A glutamine sits among leucines and an isoleucine at the middle of this site, offering a polar side chain on an otherwise greasy stretch of helix. It belongs to the target, an anti-anti-sigma factor from Marinobacter.

Target sequence: MNSVADFDNDTGCLSFRGELTIYEANAASEHLCQAFASGGLRSVDLGGVTELDTAGLQILLLARRLEVSGSQTVALVNHSEAVREVFELAELEGQP

The starting design is a 64-residue minibinder: MKKKKLLKKLLKAIDKQEDAYKKWAKEFAKTMGKDDKEFEEEIYNILKEDRDYLKKVIKKKMKK

Predicted structure:
């Protein structure tokens, strides 16, 4: 199985791919933590995510709500079909 | 039909995640340079708030 995430230091984009579920949630959390610690995290790209459950969803929602020094926030972008389906069911498409 | 099966799966997964919340909160607090119980508690509370929201919304959709 390939890496669950890649972080591009030049763009600040953390890309997840494959399944983002309870089985991968700890690894996803670790990647996200490291990206936040870098100070350069700007976005999370979800175009390669093939399956999402509530464990993965909670990691993504945490990423969107965390503020690190200077009130930085992170955008979730490029939602795959699998991600869009879960976001629709959870009524998250119209972000407040 | 497939949406209902997915909703049930998502709802079940929420109940299984509680043990992970403390671990993730501690990891974030430590890694992001704060290593601070107040920040750890903040992250834990965010995770619980989002869990409660997701349970509410998913249960509502299950009733349809």
């Amino acid at each position: 199985m390939n890496s669950v995430a890649d972080f591009d230091n030049d763009t600040g984009c953390l890309s997840f791919r494959g399944e983002l579920t309870i089985y991968e949630a700890n690894a996803a959390s670790e990647h996200l933590c490291q990206a936040f610690a870098s100070g350069g995290l700007r976005s999370v790209d979800l175009g390669g995510v093939t399956e999402l459950d509530t464990a993965g969803l909670q990691i993504l929602l945490l990423a969107r709500r965390l503020e690190v020094s200077g009130s930085q926030t992170v955008a979730l972008v490029n939602h795959s079909e699998a991600v869009r389906e879960v976001f629709e069911l959870a009524e998250l498409e119209g972000q407040p | 039909m497939k949406k209902k099966k997915l909703l049930k799966k998502l709802l079940k997964a929420i109940d299984k995640q509680e043990d992970a919340y403390k671990k993730w909160a501690k990891e974030f607090a430590k890694t992001m340079g704060k290593d601070d119980k107040e920040f750890e508690e903040e992250i834990y509370n965010i995770l619980k708030e989002d869990r409660d929201y997701l349970k509410k919304v998913i249960k509502k959709k299950m009733k349809k």

Every structure and effect on binding described here is computed rather than measured. Two binder helices meet the target around that glutamine, Q58. The first runs from target L89 past T54 to C33 and F36, while the second covers target L61, L62 and R65 and reaches E91. Changes always refer to binder residues, and each design builds on the best design so far, initially the starting one.

L10→M/F28→D/D50→N is predicted to be damaging. Binder F28 lies against target L32, C33, F36, L62 and L66, whereas aspartate keeps only C33 and hydrogen-bonds to target S29. M10 loses target D53, and N50 gives up a salt bridge to target R65. Replacing a ring with a charge in a hydrophobic patch is a likely cost, though the changes are not separated.

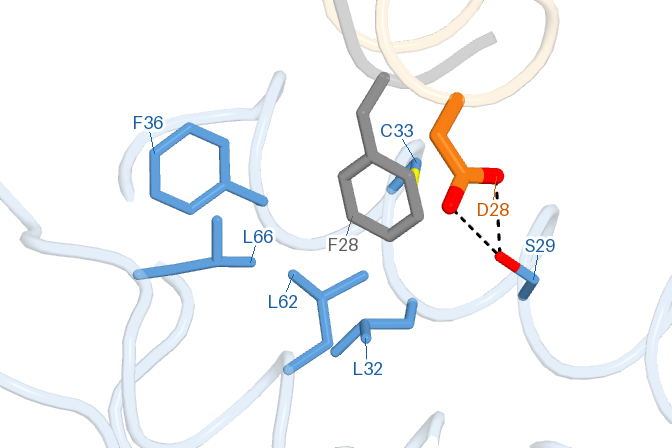
F28→D beside target L32, C33, F36, L62 and L66, with the old side chain gray, the new one orange and target residues blue. The close-ups each come from a single predicted structure, whose polar contacts are dashed; the description keeps to bonds found in a majority of the models.

A13→N/Q17→Y/V57→M is predicted to be tolerated, without benefit, and is not kept. Binder Q17 hydrogen-bonds to target T54, Q58 and the A55 backbone; tyrosine instead rests on target I22 and A55. N13 finds no lasting partner, and M57 covers target A90 and E91 as valine does. New packing may offset the lost hydrogen bonds.

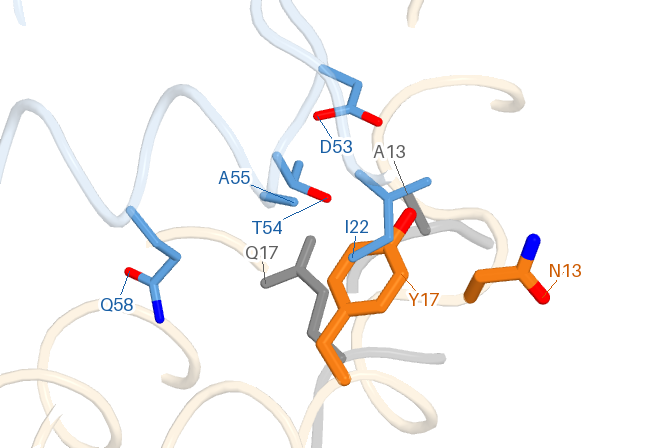
Q17→Y and A13→N near target I22, D53, T54, A55 and Q58.

For I14→T/T31→W/V57→H, the predicted effect is damaging. W31 extends from target C33 to A37, and H57 adds a hydrogen bond to the target L89 backbone. However, position 14 loses its backbone hydrogen bond to target T54, and binder F28 leaves target L32 and F36. The bulky tryptophan may be displacing that nearby ring.

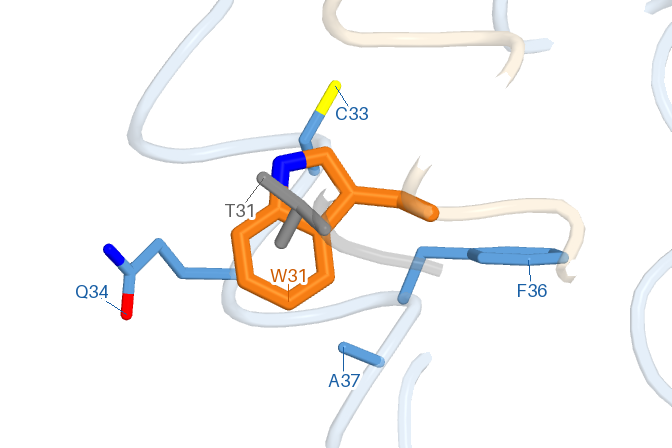
T31→W with target C33, Q34, F36 and A37.

K3→Q/I46→V/L47→K is predicted to be severely damaging. Beforehand, binder K3 pairs with target E88, and I46 and L47 both cover target L62. The altered binder cannot be placed reliably, so its contacts are unknown. One plausible problem is the cost of burying a charged lysine against leucine.

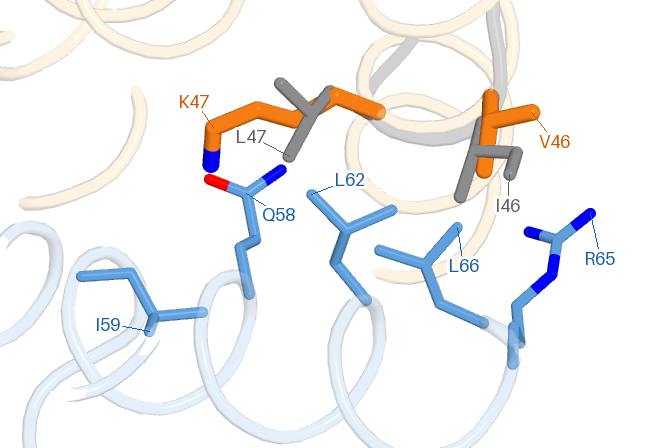
I46→V and L47→K near target Q58, L62 and R65.

I46→V/L47→A/V57→T comes out as damaging in the prediction. V46 and T57 retain their target partners, but A47 no longer reaches target L62, and binder Y21 loses its hydrogen bond to target Q58. Together with the lysine design, this suggests that position 47 needs hydrophobic bulk, although both designs also carry I46→V.

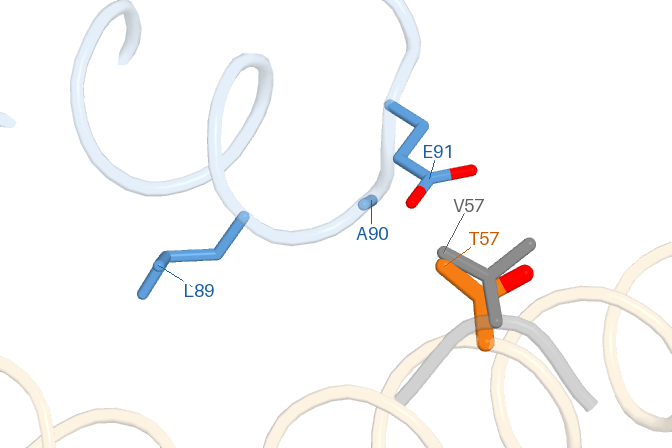
V57→T beside target L89, A90 and E91.

Y21→R/E49→V/K61→R is predicted to be tolerated, leaving the starting design in place. R21 preserves the hydrogen bond to target Q58. V49 cannot form the salt bridge to target R65, while R61 keeps the one to target E91 and adds hydrogen bonds to the backbone of target E88 and L89. These gains and losses may roughly cancel.

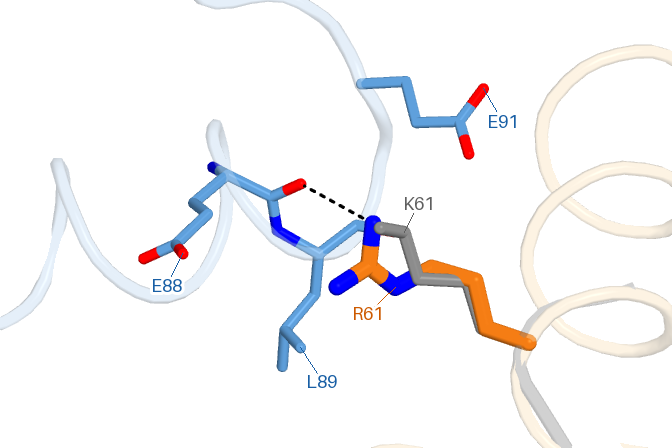
K61→R with target E88, L89 and E91.

The prediction for L6→K/Q17→S/W24→T is neutral, and the changes are not carried forward. Binder W24 spans target A25, N26, S29, A55 and I59; threonine reaches only S29, with a hydrogen bond. S17 drops glutamine's hydrogen bonds, and K6 leaves target E85. New packing elsewhere, including binder F39 against target L66, may compensate.

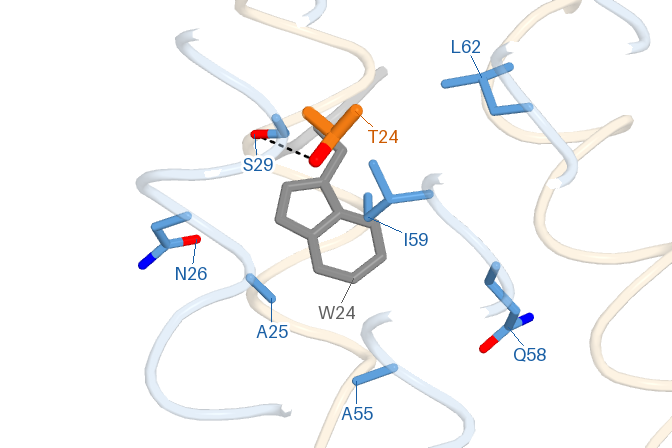
W24→T near target A25, N26, S29, A55 and I59.

Q17→S/F28→Y/D50→N is predicted to be advantageous and becomes the best design so far. Y28 retains the whole hydrophobic patch that phenylalanine covers. S17 releases target T54 and Q58, while N50 exchanges the salt bridge to target R65 for a hydrogen bond to Q58. The central glutamine thus gains a partner on the second helix as it loses one on the first. S17 and N50 each appear earlier without a gain, so the benefit may come from tyrosine or from the combination.

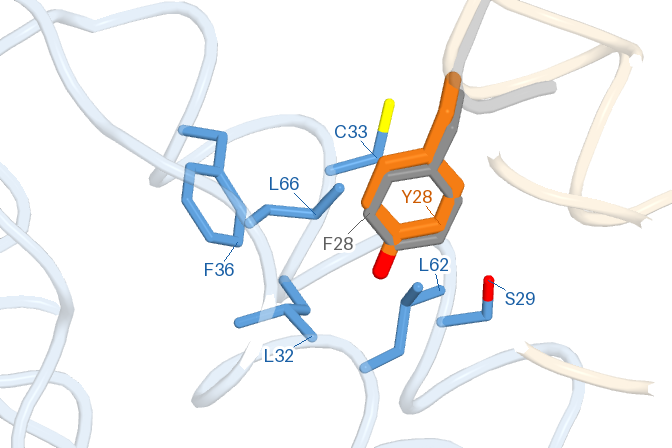
F28→Y among target L32, C33, F36, L62 and L66.

On this new background, I14→L/W24→T/R51→Y is predicted to be tolerated, and is not adopted. L14 meets target T54 just as isoleucine does, and position 51 still only grazes target Q58. T24 surrenders tryptophan's broad contact, while binder Y28 gains a hydrogen bond to target S29. The contacts do not fully explain why losing so large a ring costs so little.

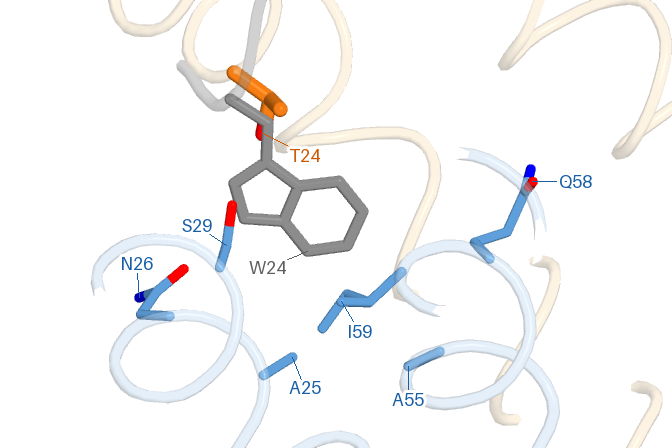
W24→T with target A25, N26, S29 and I59.

A13→L/S17→I/E49→W has a damaging predicted effect. L13 and I17 both gain packing against target I22 and T54, but binder L10 stops packing against T54 and binder I14 loses its backbone hydrogen bond there. W49 also forfeits the salt bridge to target R65. Enlarging two residues a helical turn apart may crowd this corner.

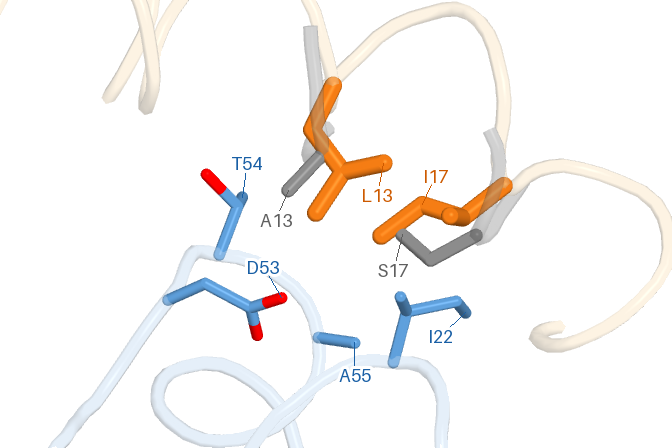
A13→L and S17→I beside target I22, D53, T54 and A55.

With A13→V/M32→L/N50→E, the prediction is advantageous, and this becomes the best design so far. Where alanine touches target D53, V13 also reaches target I22, T54 and A55. Binder L32 keeps target F36 and adds A37. E50 maintains the hydrogen bond to target Q58, lies along Q58 and L61, and is modelled with a hydrogen bond to the target L62 backbone. A closer fit at any of these places could account for the gain.

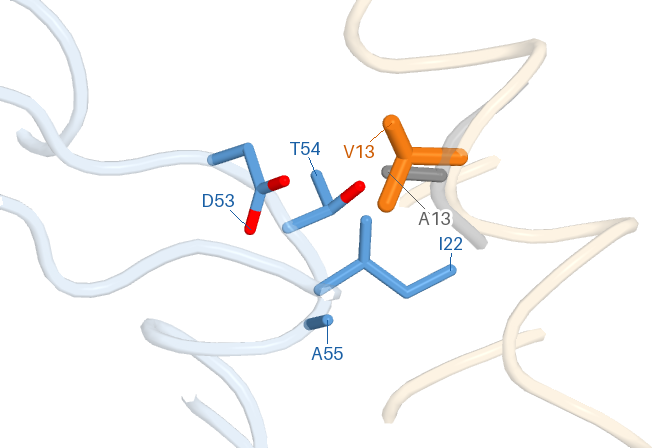
A13→V with target I22, D53, T54 and A55.

L6→R/W24→L/K60→R is predicted to be damaging. The arginines form salt bridges to target E85 and E91, but R6 abandons target L89, and L24 keeps only target S29, losing A25, N26 and I59. Binder K9 also parts from target E51. Salt bridges near the surface compete with water and may not repay the lost packing.

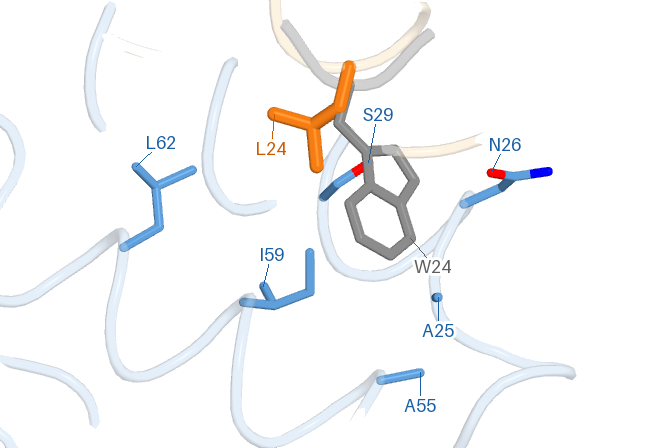
W24→L near target A25, N26, S29 and I59.

For E18→L/I43→V/R51→F, the predicted result is severely damaging. Local contacts hardly explain it: position 18 still has no regular partner, V43 still meets target L62, and position 51 remains at the fringe of target Q58. Binder V13 does lose target I22 and A55, which could reflect a shift in how the helices sit.

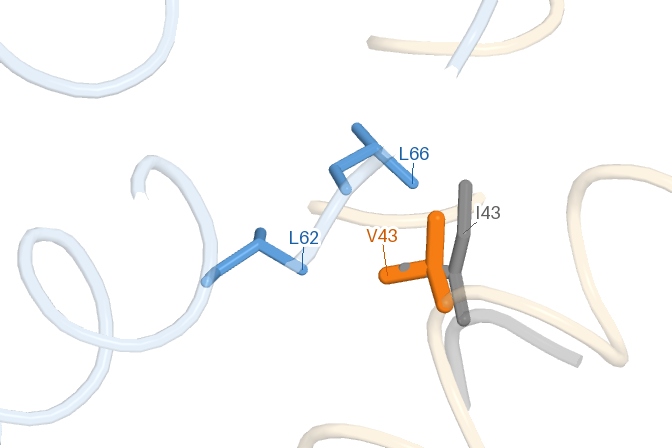
I43→V beside target L62 and L66.

K23→Y/Y28→L/R51→M is predicted to be damaging. Y23 adds a hydrogen bond to target E30 as binder E27 loses target S29 and E30, and M51 stays marginal. L28 holds target C33 and L62 but falls short of F36 and L66. Alongside the aspartate design, this suggests that the patch needs the reach of an aromatic ring as well as hydrophobicity.

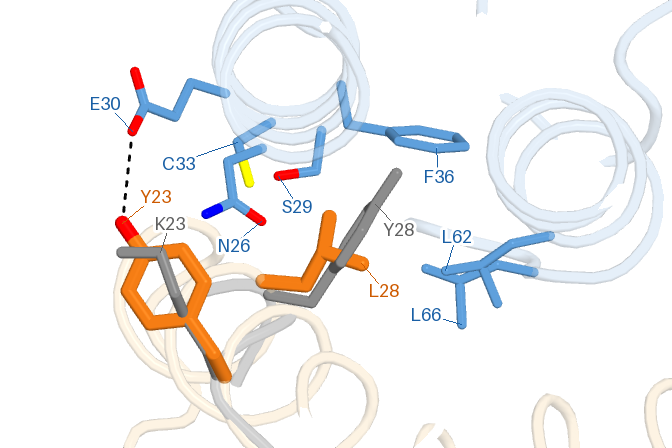
Y28→L and K23→Y with target N26, E30, C33, F36, L62 and L66.

K16→A/W24→N/I58→L emerges from the prediction as severely damaging. N24 only brushes target N26 and S29, and the neighboring binder residues K23 and E27 lose contacts along the same target helix. A16 remains peripheral, while L58 gains target L89. That helix may be less well held, but threonine at 24 is tolerated in earlier designs, so removing tryptophan is not a sufficient explanation.

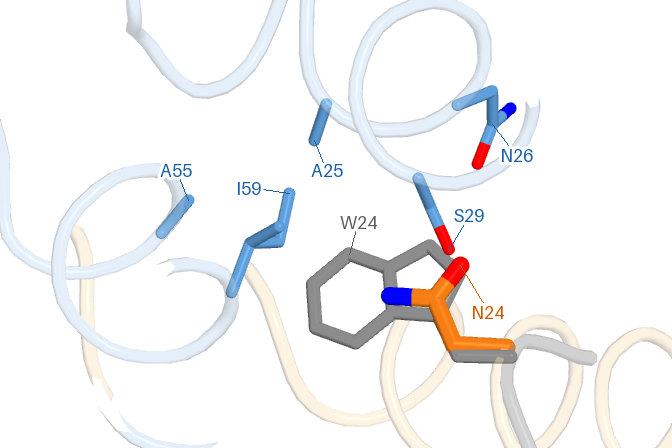
W24→N near target A25, N26, S29 and I59.

L6→F/E50→A/V57→I is predicted to be damaging. F6 trades target E85 for V86, and I57 keeps valine's partners. A50 is too short to preserve glutamate's hydrogen bonds and packing around target Q58 and L61. That is a plausible cause, though binder K23 and E27 lose contacts here too.

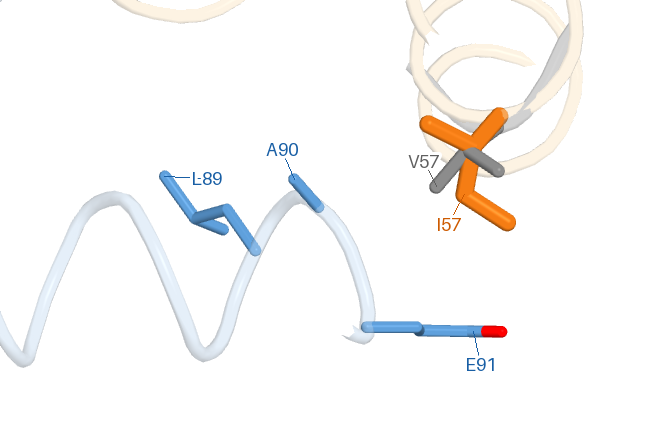
V57→I beside target L89, A90 and E91.

The predicted effect of S17→Y/W24→F/I58→N is severely damaging. No trustworthy placement emerges, so new contacts cannot be read. Phenylalanine lacks the ring NH with which binder W24 can bond to target N26. S17 and I58 scarcely meet the target beforehand, but tyrosine might crowd binder V13, and asparagine might weaken the second helix.

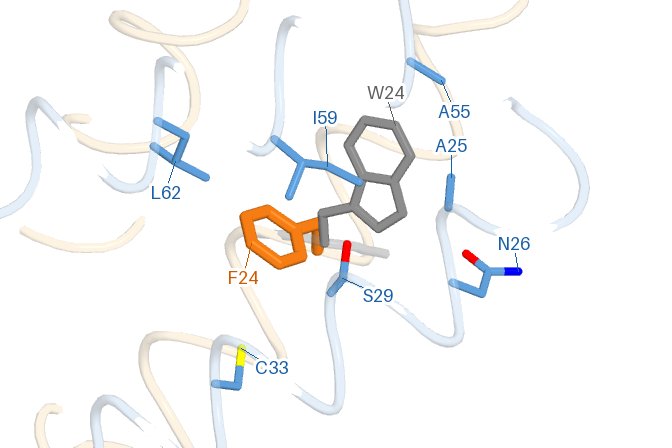
W24→F with target A25, N26, S29 and I59.

The best design overall carries A13→V/Q17→S/F28→Y/M32→L/D50→E. Together these changes are predicted to be strongly advantageous over the start, and the interface is modelled with confidence.

Its sequence: MKKKKLLKKLLKVIDKSEDAYKKWAKEYAKTLGKDDKEFEEEIYNILKEERDYLKKVIKKKMKK

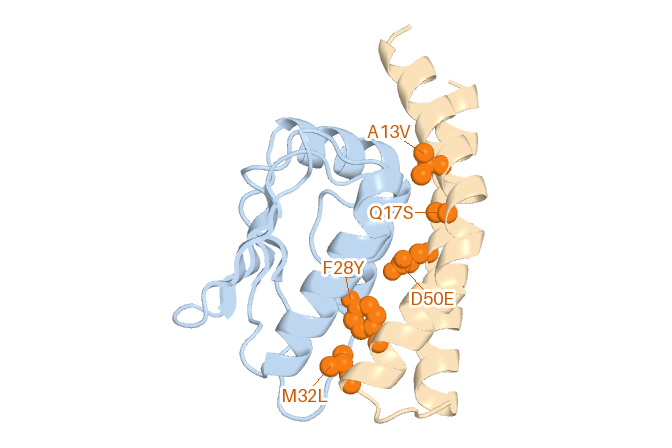
The whole final complex, with the target pale blue, the binder pale orange and the side chains that differ from the start as orange spheres.

Because the changes come in groups, what this target wants at any single position is an inference. The predictions favor an aromatic ring at binder position 28, against target C33, F36, L62 and L66, with leucine nearby at binder position 32. They favor hydrophobic cover of target L62 by binder I43, I46 and L47, and a side chain at 50 that can hydrogen-bond to target Q58, such as glutamate or asparagine, while binder Y21 engages the same glutamine. Near target I22 and T54, the preferred pairing is a compact valine at 13 with a small serine at 17. Tryptophan remains the safest choice at 24, although its importance seems to depend on the rest of the design.

Around this core, binder L6 and L7 cover target L89, and binder K9, E49 and K61 pair with target E51, R65 and E91, respectively. The predictions disfavor charged or smaller side chains at 28 and 47, alanine at 50, tryptophan at 31, enlarging 13 and 17 together, and giving up hydrophobic packing for extra salt bridges at the rim.